Q: The target is a thioredoxin-like fold domain-containing protein from an unclassified member of the Paracoccaceae. Everything said here about structure or binding was computed, not measured.
Target sequence: MRKLIQTTVTAVMIATAQASAAYELIMVEQQGCHYCERWKEEIGPIYPKTDVGMFAPIRMVDITNVDSTPEIAAAVVFTPTFIITDGERELTRMEGYMSEDFFWGVLEMILERETEFKATGR
Starting binder design: DEYRRYKFEFYYFRAKDGNKYVLGKKEDGGKPKVIAARISSSSITPIPISELKEIIDEYKDELNYDELEEVYNKYLQ

The two are predicted to dock like this:
Amino acid sequence: MRKLIQTTVTAVMIATAQASAAYELIMVEQQGCHYCERWKEEIGPIYPKTDVGMFAPIRMVDITNVDSTPEIAAAVVFTPTFIITDGERELTRMEGYMSEDFFWGVLEMILERETEFKATGR
Amino acid sequence: DEYRRYKFEFYYFRAKDGNKYVLGKKEDGGKPKVIAARISSSSITPIPISELKEIIDEYKDELNYDELEEVYNKYLQ
């Protein structure tokens, strides 16, 4: 009885190894940031529904809290600034938001370059 | 799956100013869209297409221009 349970647990333990790469997209924002508001209107509702958004979930950080956010490697001087992390440290950042096409295109480039992400179907 | 319909192709080049640049294009039912960015050591900064065009025009005698010629003529003219 107990040996069958241990075998099942071992198989589950192998499957959890992939969860150690918990990527995030940190959006550094501030009050009164016009382009932050545009991102929230244009991208915000869609982002969590995309393959990218499920691979690297968004986390909002106010610019006044950057110093207390250990994943952020350097000062932030633009808002919005989007920081890709592996859950522990910053991999790269995208400074600014010009358009939806820019956001999706550059983010796809970063994820393909810095992570194991593949732009596949859902 | 709307994100995948707009997947970009990327063309990279290095300019003599020491920066790397990227031109991203996507095909959307025959209506091309283009984006441009400057790539520094740890960040990517959006730039206007007109700025990228000026950079390419200044450095087009470099070897990277052959790879960009078709895209430049189609999207940056």
The first design changes three binder residues at once, D1S/K26R/I35E. In the start, Asp1 sits near the target's Asp51, a pairing of like charges. Lys26 forms a salt bridge with the target's Asp101, and Ile35 lies against Asp101, Phe102 and Gly105. How does the triple substitution fare?

A: It is expected to be a weaker binder than the start, which remains the running best. The model settles on no reliable placement for the new side chains, so there are no new contacts to read. The likeliest problem is I35E, because it puts a negative charge where a nonpolar side chain had met Phe102, and close to the negative Asp101. K26R keeps its positive charge and D1S removes a like-charge pairing, so both look milder, but the three were never separated.

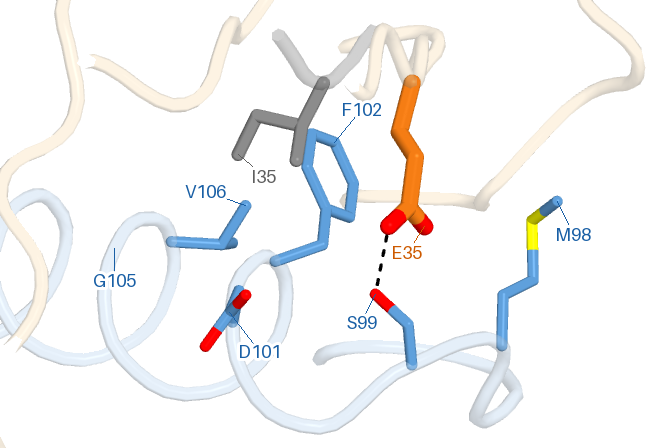
Close-up of I35E near the target's Asp101, Phe102 and Gly105, with the old side chain in gray, the new one in orange and the target's residues in blue. Here and below, any dashes link polar atoms that lie close in one sampled model; a bond that most other predictions lack is treated as absent in the text.

Q: The next design returns to the start and makes K7R/F8Y/I35Y. The binder's Lys7 only grazes the target's Glu108. Phe8 rests on Asp101 and Gly105, and its backbone hydrogen-bonds to Glu108. Ile35 has the contacts already described. What do two new tyrosines and an arginine do?

A: Again the prediction is unfavorable: this is expected to be a weaker binder, and the start stays in place. No dependable arrangement emerges for any of the three residues. Since K7R preserves the charge, suspicion falls on the tyrosines, which bring a polar hydroxyl to positions held by purely nonpolar side chains. Which of them matters more cannot be told.

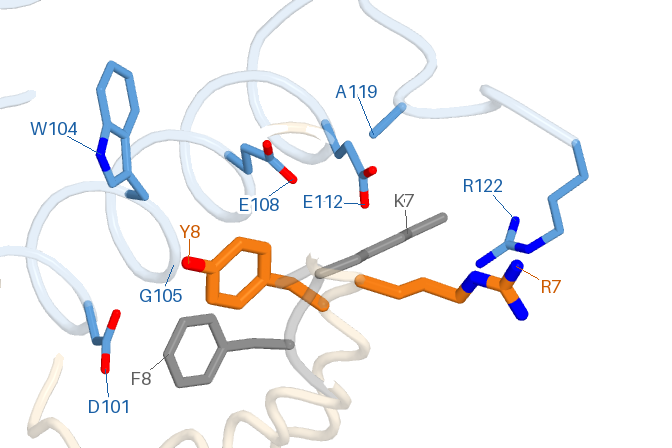
Close-up of K7R and F8Y near the target's Asp101, Gly105, Glu108 and Glu112.

Q: Now a single substitution on the start, S43T. The binder's Ser43 lies on the strand that runs beside the target's residues 93 to 95, touching Arg93 and Glu95. Does one extra methyl group matter?

A: Hardly, by this prediction. The design is expected to bind about as well as the start, which is kept. Thr43 touches the same Arg93 and Glu95. Elsewhere, the binder's Ile44 gains contact with Thr92, while Phe8 loses its backbone hydrogen bond to Glu108. Threonine keeps serine's hydroxyl and adds little bulk, which probably explains the small effect.

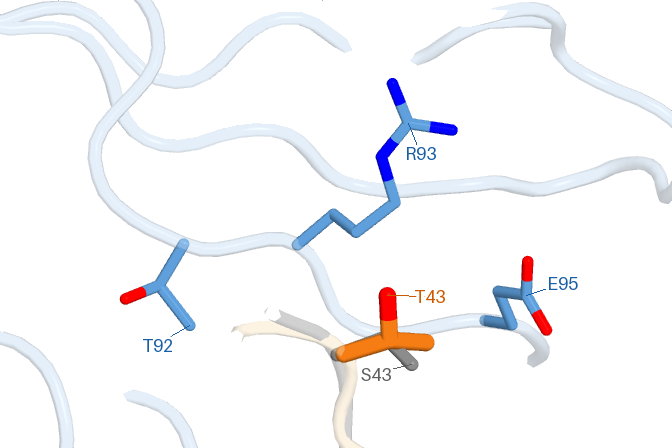
Close-up of S43T beside the target's Arg93 and Glu95.

Q: Another single substitution on the start is P46V. The binder's Pro46, near the end of that same strand, sits against the target's Met98 and Phe102. Can valine take over?

A: It is expected to be a weaker binder, so the start is still the running best. The predicted position of Val46 is too uncertain to say what it touches. Valine is nonpolar too, so loss of greasy character is a poor explanation. Proline's rigid ring may suit this spot better, though the contacts cannot confirm that.

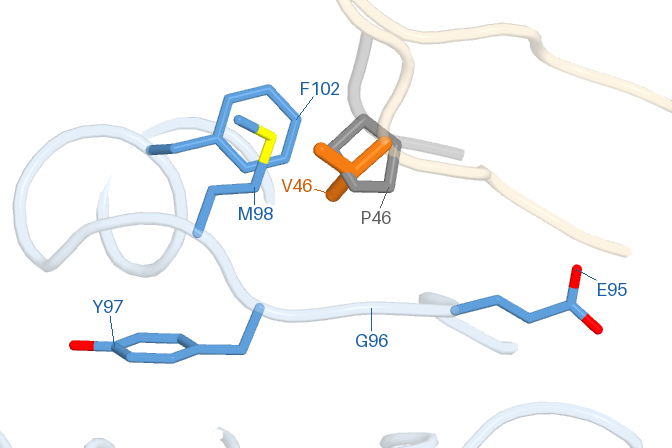
Close-up of P46V near the target's Met98 and Phe102.

Q: Four substitutions now go onto the start: R5P/Y12F/V22L/S42N. Arg5 has no steady contact with the target. Tyr12 and Val22 both lie against the target's Met109, and Ser42 hydrogen-bonds to Thr92 through its own backbone. What is the combined effect?

A: The four together are expected to make a stronger binder, and this design becomes the running best. The binder shifts somewhat on the target. Phe12 still covers Met109, Leu22 touches it only lightly, and Asn42 now pairs backbone to backbone with Arg93. Ser43 gains a hydrogen bond to Glu95. There are losses as well: Phe8's backbone hydrogen bond to Glu108, Ile35's contact with Gly105 and Ile44's with Met109. With gains and losses mixed, the contacts do not explain the improvement, and no single substitution can claim it.

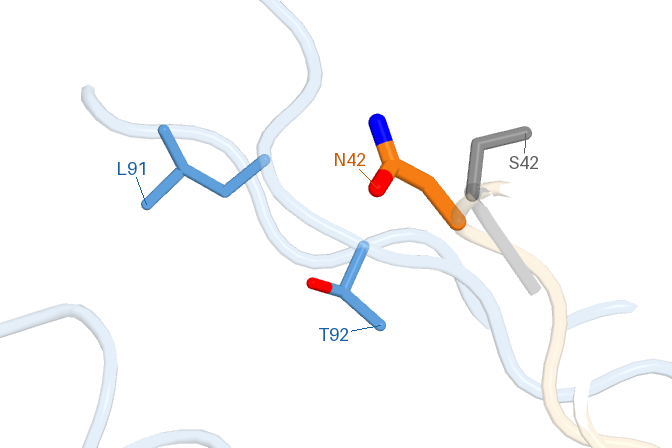
Close-up of S42N near the target's Leu91 and Thr92.

Q: Onto that design go D28E/S43T/L52M/D66E. Asp28, Leu52 and Asp66 have no steady target contact. Ser43 touches Arg93 and hydrogen-bonds to Glu95. Do these mostly distant changes register?

A: They do: the design is expected to be a stronger binder and replaces the running best. Yet the interface offers little reason. Glu28 now comes near the target's Asp101, a like-charge approach that should not help by itself. Thr43 touches Arg93 and Glu95 but no longer shows the hydrogen bond, and residues 52 and 66 remain without steady contacts. S43T alone made no real difference on the start, so the gain may lie in the combination or in the binder's own fold.

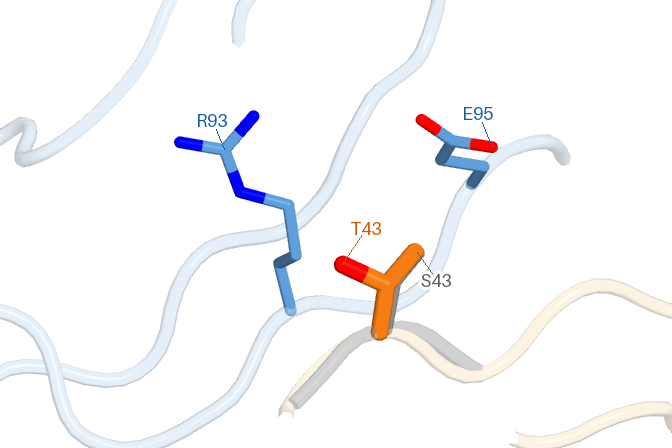
Close-up of S43T beside the target's Arg93 and Glu95, in the later design.

Q: The following design applies F8W/F10L/E28D/P46A to the new running best. Phe8 rests on Asp101 and Gly105, and Phe10 on Gly105, Val106 and Met109. Glu28 sits near Asp101, and Pro46 covers Met98 and Phe102. Is this set tolerated?

A: Not according to the prediction, which expects a weaker binder, so the running best is unchanged. Trp8 keeps both of Phe8's contacts. Ala46 still reaches Met98 and Phe102, and even adds backbone pairing with Glu95. Asp28 loses its proximity to Asp101. Leu10, however, holds on to Met109 alone, and Ile44 loses Thr92. The smaller, ringless leucine may cover this nonpolar patch less well, but the four changes were not tested apart.

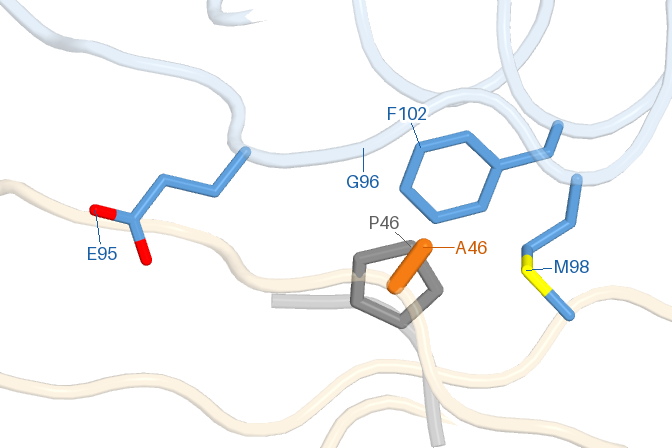
Close-up of P46A near the target's Met98 and Phe102.

Q: Next comes K26N/E28R/I44V/I47T, on the same running best. Lys26 has its salt bridge with Asp101, and Glu28 sits near that same acid. Ile44 lies against Thr92, Val106 and Ile110 while its backbone pairs with Arg93 and Glu95. Ile47 makes slight contact with Met98. What follows?

A: A weaker binder is expected, and the running best stands. Asn26 has no steady contact, and Arg28 does not make up for it by engaging Asp101. Val44 keeps the backbone pairing, but its side chain meets only Val106. Thr47 loses the slight touch on Met98. Losing a charge partner for Asp101 and some nonpolar bulk at residue 44 would both fit the result, in proportions that remain unknown.

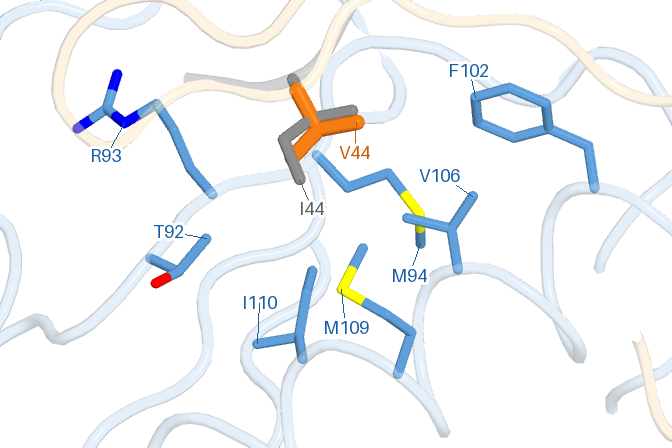
Close-up of I44V near the target's Thr92, Val106 and Ile110.

Q: One substitution this time, F12Q. In the running best, Phe12 lies against the target's Met109 and Arg113. Is an aromatic ring needed there?

A: Apparently not. This design is expected to bind about equally well, and the running best is retained. Gln12 hydrogen-bonds to Arg113, and the binder's Leu22 moves into contact with Met109. A new polar contact and a neighbor's nonpolar one may together offset the lost ring.

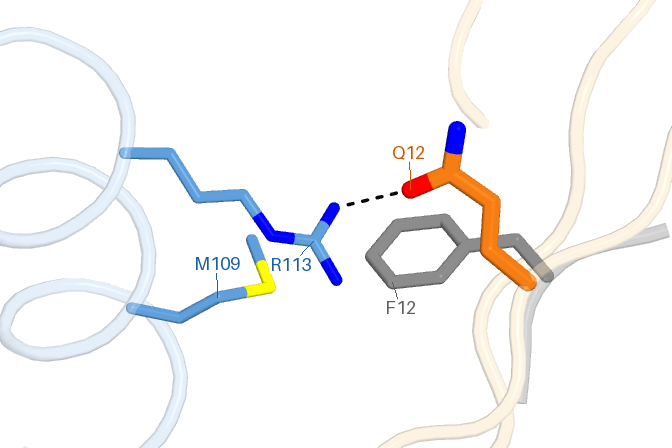
Close-up of F12Q near the target's Met109 and Arg113.

Q: Another lone substitution on the running best is A37G. Ala37 is on a binder strand, with its small side chain against the target's Phe102. What does removing that side chain do?

A: It is expected to give a stronger binder, and the design becomes the running best. Gly37 has only a faint contact with Phe102. Asn42 gains a hydrogen bond to Glu90, and Pro48 now meets Met98, but Lys26 loses its salt bridge with Asp101 and Thr45 its hydrogen bond to Glu95. Because this change was made alone, the predicted gain belongs to it, although such a mixed set of contacts does not show why.

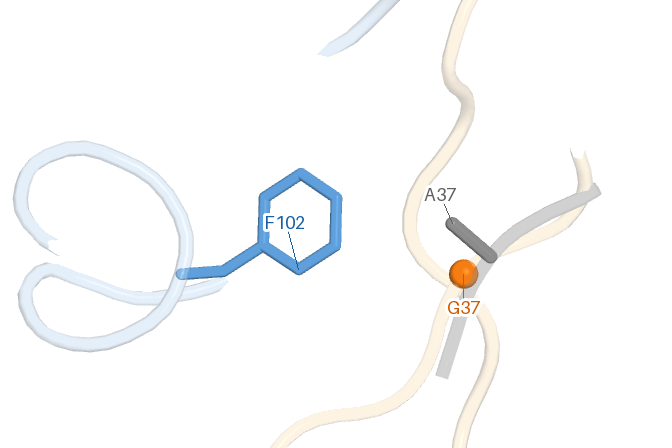
Close-up of A37G near the target's Phe102.

Q: On this design, I44M is tried alone. Ile44 now touches Thr92, Phe102, Val106 and Ile110, with its backbone still paired to Arg93 and Glu95. Can a longer, more flexible side chain serve?

A: Roughly as well, it seems: no real change in binding is expected, and the running best is kept. Met44 preserves the backbone pairing and meets Val106, Met109 and Ile110, giving up Thr92 and Phe102. Glu28 also moves away from Asp101. Methionine is nonpolar and of similar bulk, which probably accounts for the even result.

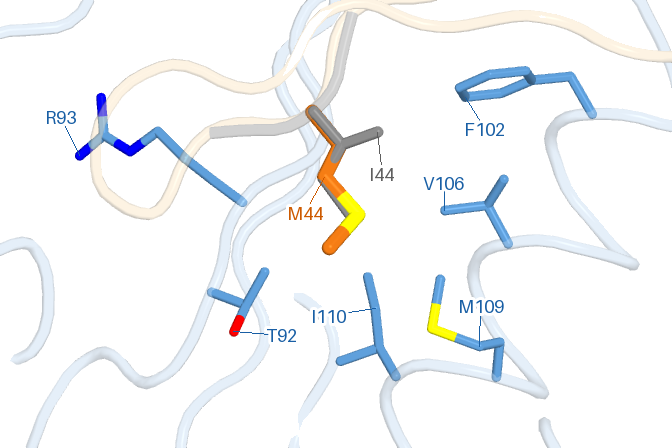
Close-up of I44M near the target's Phe102, Val106, Met109 and Ile110.

Q: Then F12V/I44V/P48K, again on the running best. Phe12 touches Met109 and Arg113, Ile44 has the contacts just listed, and Pro48 lies against Met98. How does the trio do?

A: It is expected to be a weaker binder and is not carried forward. Val12 has no steady contact, Val44 keeps its backbone pairing but loses Thr92 and Ile110, and Lys48 only skims Met98. Lys26 does recover its salt bridge with Asp101, evidently without making up the difference. The shared theme is reduced nonpolar contact, though the share of each substitution is unresolved.

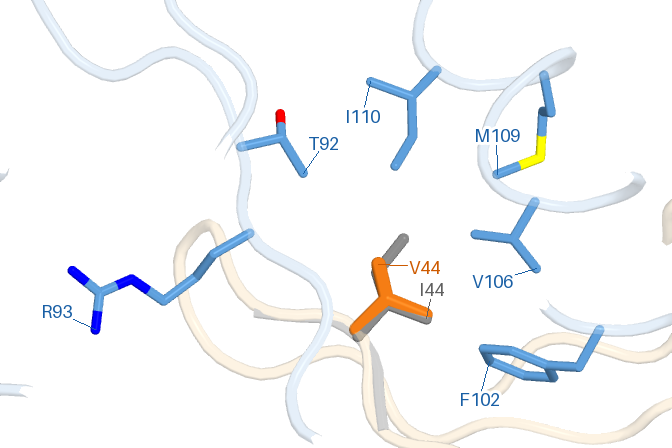
Close-up of I44V near the target's Thr92, Phe102, Val106 and Ile110.

Q: The next set on the running best is R4S/K7H/P48M. Arg4 brushes the target's Thr120, Lys7 forms a salt bridge with Glu112, and Pro48 touches Met98. Do these loop changes shift the balance?

A: No clear shift is predicted; the design is expected to be about as strong, and the running best stays. Ser4 has no steady contact. His7 gives up the salt bridge but touches and hydrogen-bonds to Arg122, while Met48 keeps Met98 covered. One nonpolar residue replacing another at 48, and new contacts at 7, plausibly balance what is lost.

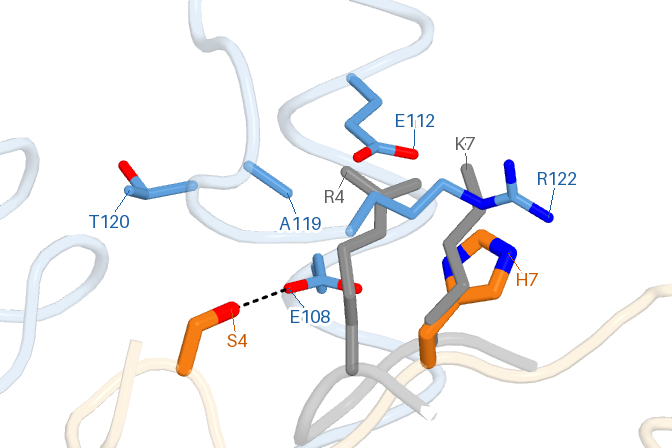
Close-up of R4S and K7H near the target's Glu112, Thr120 and Arg122.

Q: Now A15L/K25V/K26R on the running best. Ala15 and Lys25 have no steady target contact, and Lys26 has only a marginal one with Asp101. What does the model expect?

A: A stronger binder, which becomes the running best. Leu15 and Val25 still touch nothing steadily on the target, whereas Arg26 forms a salt bridge with Asp101. That opposite-charge pairing is a reasonable source of the gain, but the other two substitutions could contribute through the binder's own fold.

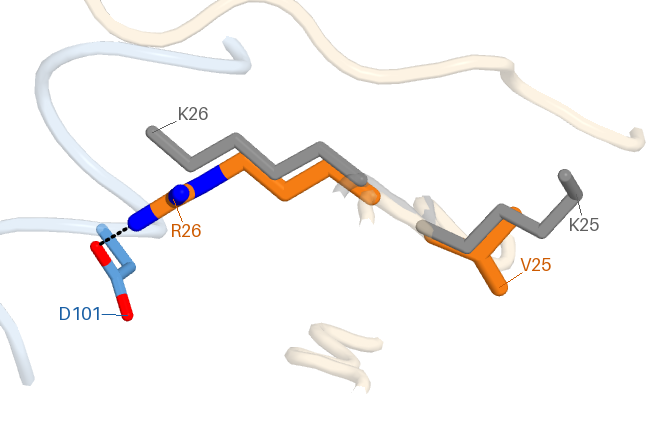
Close-up of K25V and K26R near the target's Asp101.

Q: A single change follows, N19K, at a binder residue without steady target contact. Does the added positive charge help?

A: No difference worth noting is expected, so the running best is unchanged. Lys19 makes no steady contact either, which fits a position away from the interface.

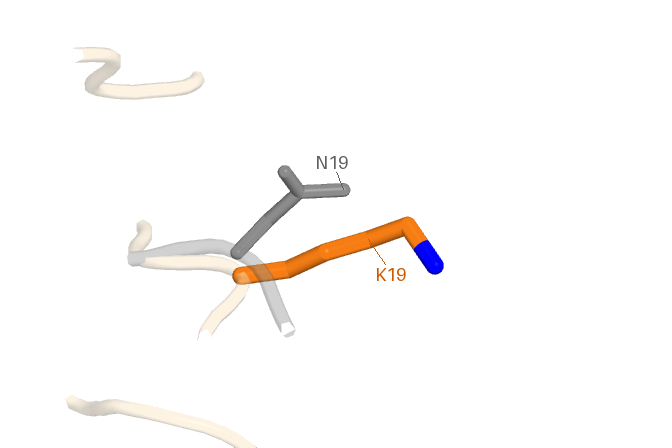
Close-up of N19K, with no target residue near enough to be drawn.

Q: Consider Y3Q/R4E/K7Q/F10Q on the running best. Tyr3 lies against Ile46 and Thr50. Arg4 is near the target's Arg122, a like-charge pairing. Lys7 has its salt bridge with Glu112 and also touches Arg122, and Phe10 covers Gly105, Val106 and Met109. What happens when all four change?

A: The predicted loss is large: this is expected to be a far weaker binder, and the running best remains. Gln3 barely reaches Asp51, Glu4 has no steady contact, and Gln7 makes only faint ones. Gln10 keeps Met109 but loses Gly105 and Val106, and Phe12 loses Arg113. Replacing two aromatic rings and a paired positive charge with neutral polar side chains probably weakens the interface, although the damage cannot be divided among the four.

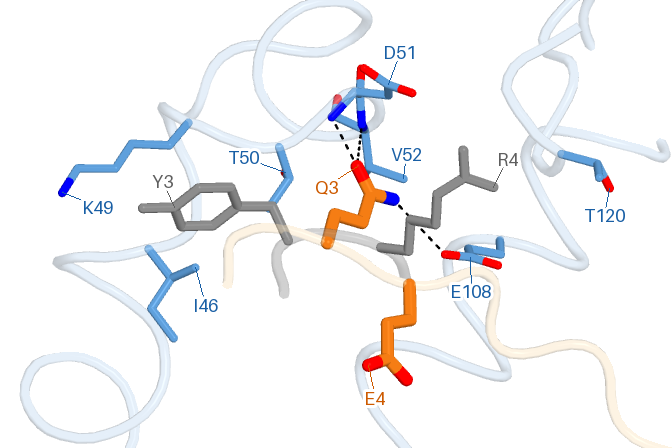
Close-up of Y3Q and R4E near the target's Ile46, Thr50, Asp51 and Thr120.

Q: Which design is best overall, and how does it compare with the start?

A: It is the one that added A15L/K25V/K26R, on top of A37G and the two earlier four-residue sets. It is expected to be a far stronger binder than the start.
Best design: DEYRPYKFEFYFFRLKDGNKYLLGVREEGGKPKVIAGRISSNTITPIPISEMKEIIDEYKDELNYEELEEVYNKYLQ

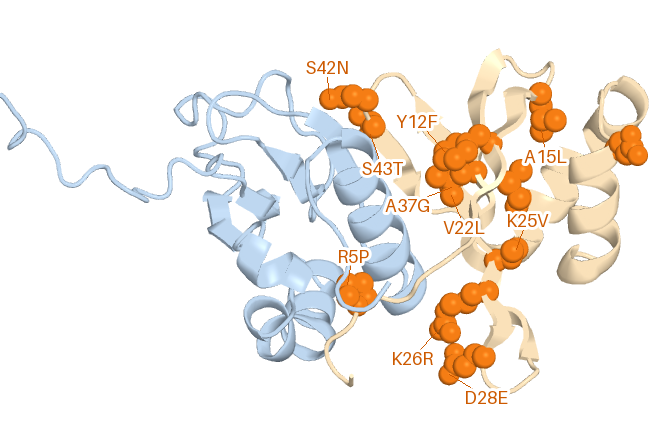
The whole final complex, with the target in pale blue, the binder in pale orange and the side chains that differ from the start as orange spheres.

Q: What, then, does this target want from a binder?

A: The predictions favor nonpolar side chains over the patch formed by the target's Met98, Phe102, Val106, Met109 and Ile110. Binder residues 8, 10, 35, 44, 46 and 48 serve it or its edge. At 44, isoleucine and methionine look interchangeable, while valine appears only in weaker sets. Proline is favored over valine at 46. Phenylalanine at 10 and isoleucine at 35 are sensible to keep, though their replacements were tested only in groups. Position 12 is more forgiving, since glutamine does about as well as phenylalanine.

Around that patch, charge and backbone pairing matter. Asp101 suits a positive partner, supplied by Arg26 and Lys33 in the best design. Lys7 pairs with Glu112, though histidine was tolerated there within a neutral set. The strand at 42 to 44 lines up with the target's Thr92 to Glu95, and Asn42 adds hydrogen bonds to Glu90 and Leu91. Tyr3 covers Ile46 and Thr50.

What to avoid, with the caution that grouped tests require, is an acid at 35 facing Asp101, polar replacements for the rings at 3 and 10, and trimming the nonpolar residue at 44. Finally, A37G improved the prediction without an evident contact reason, so the visible interface does not tell the whole story.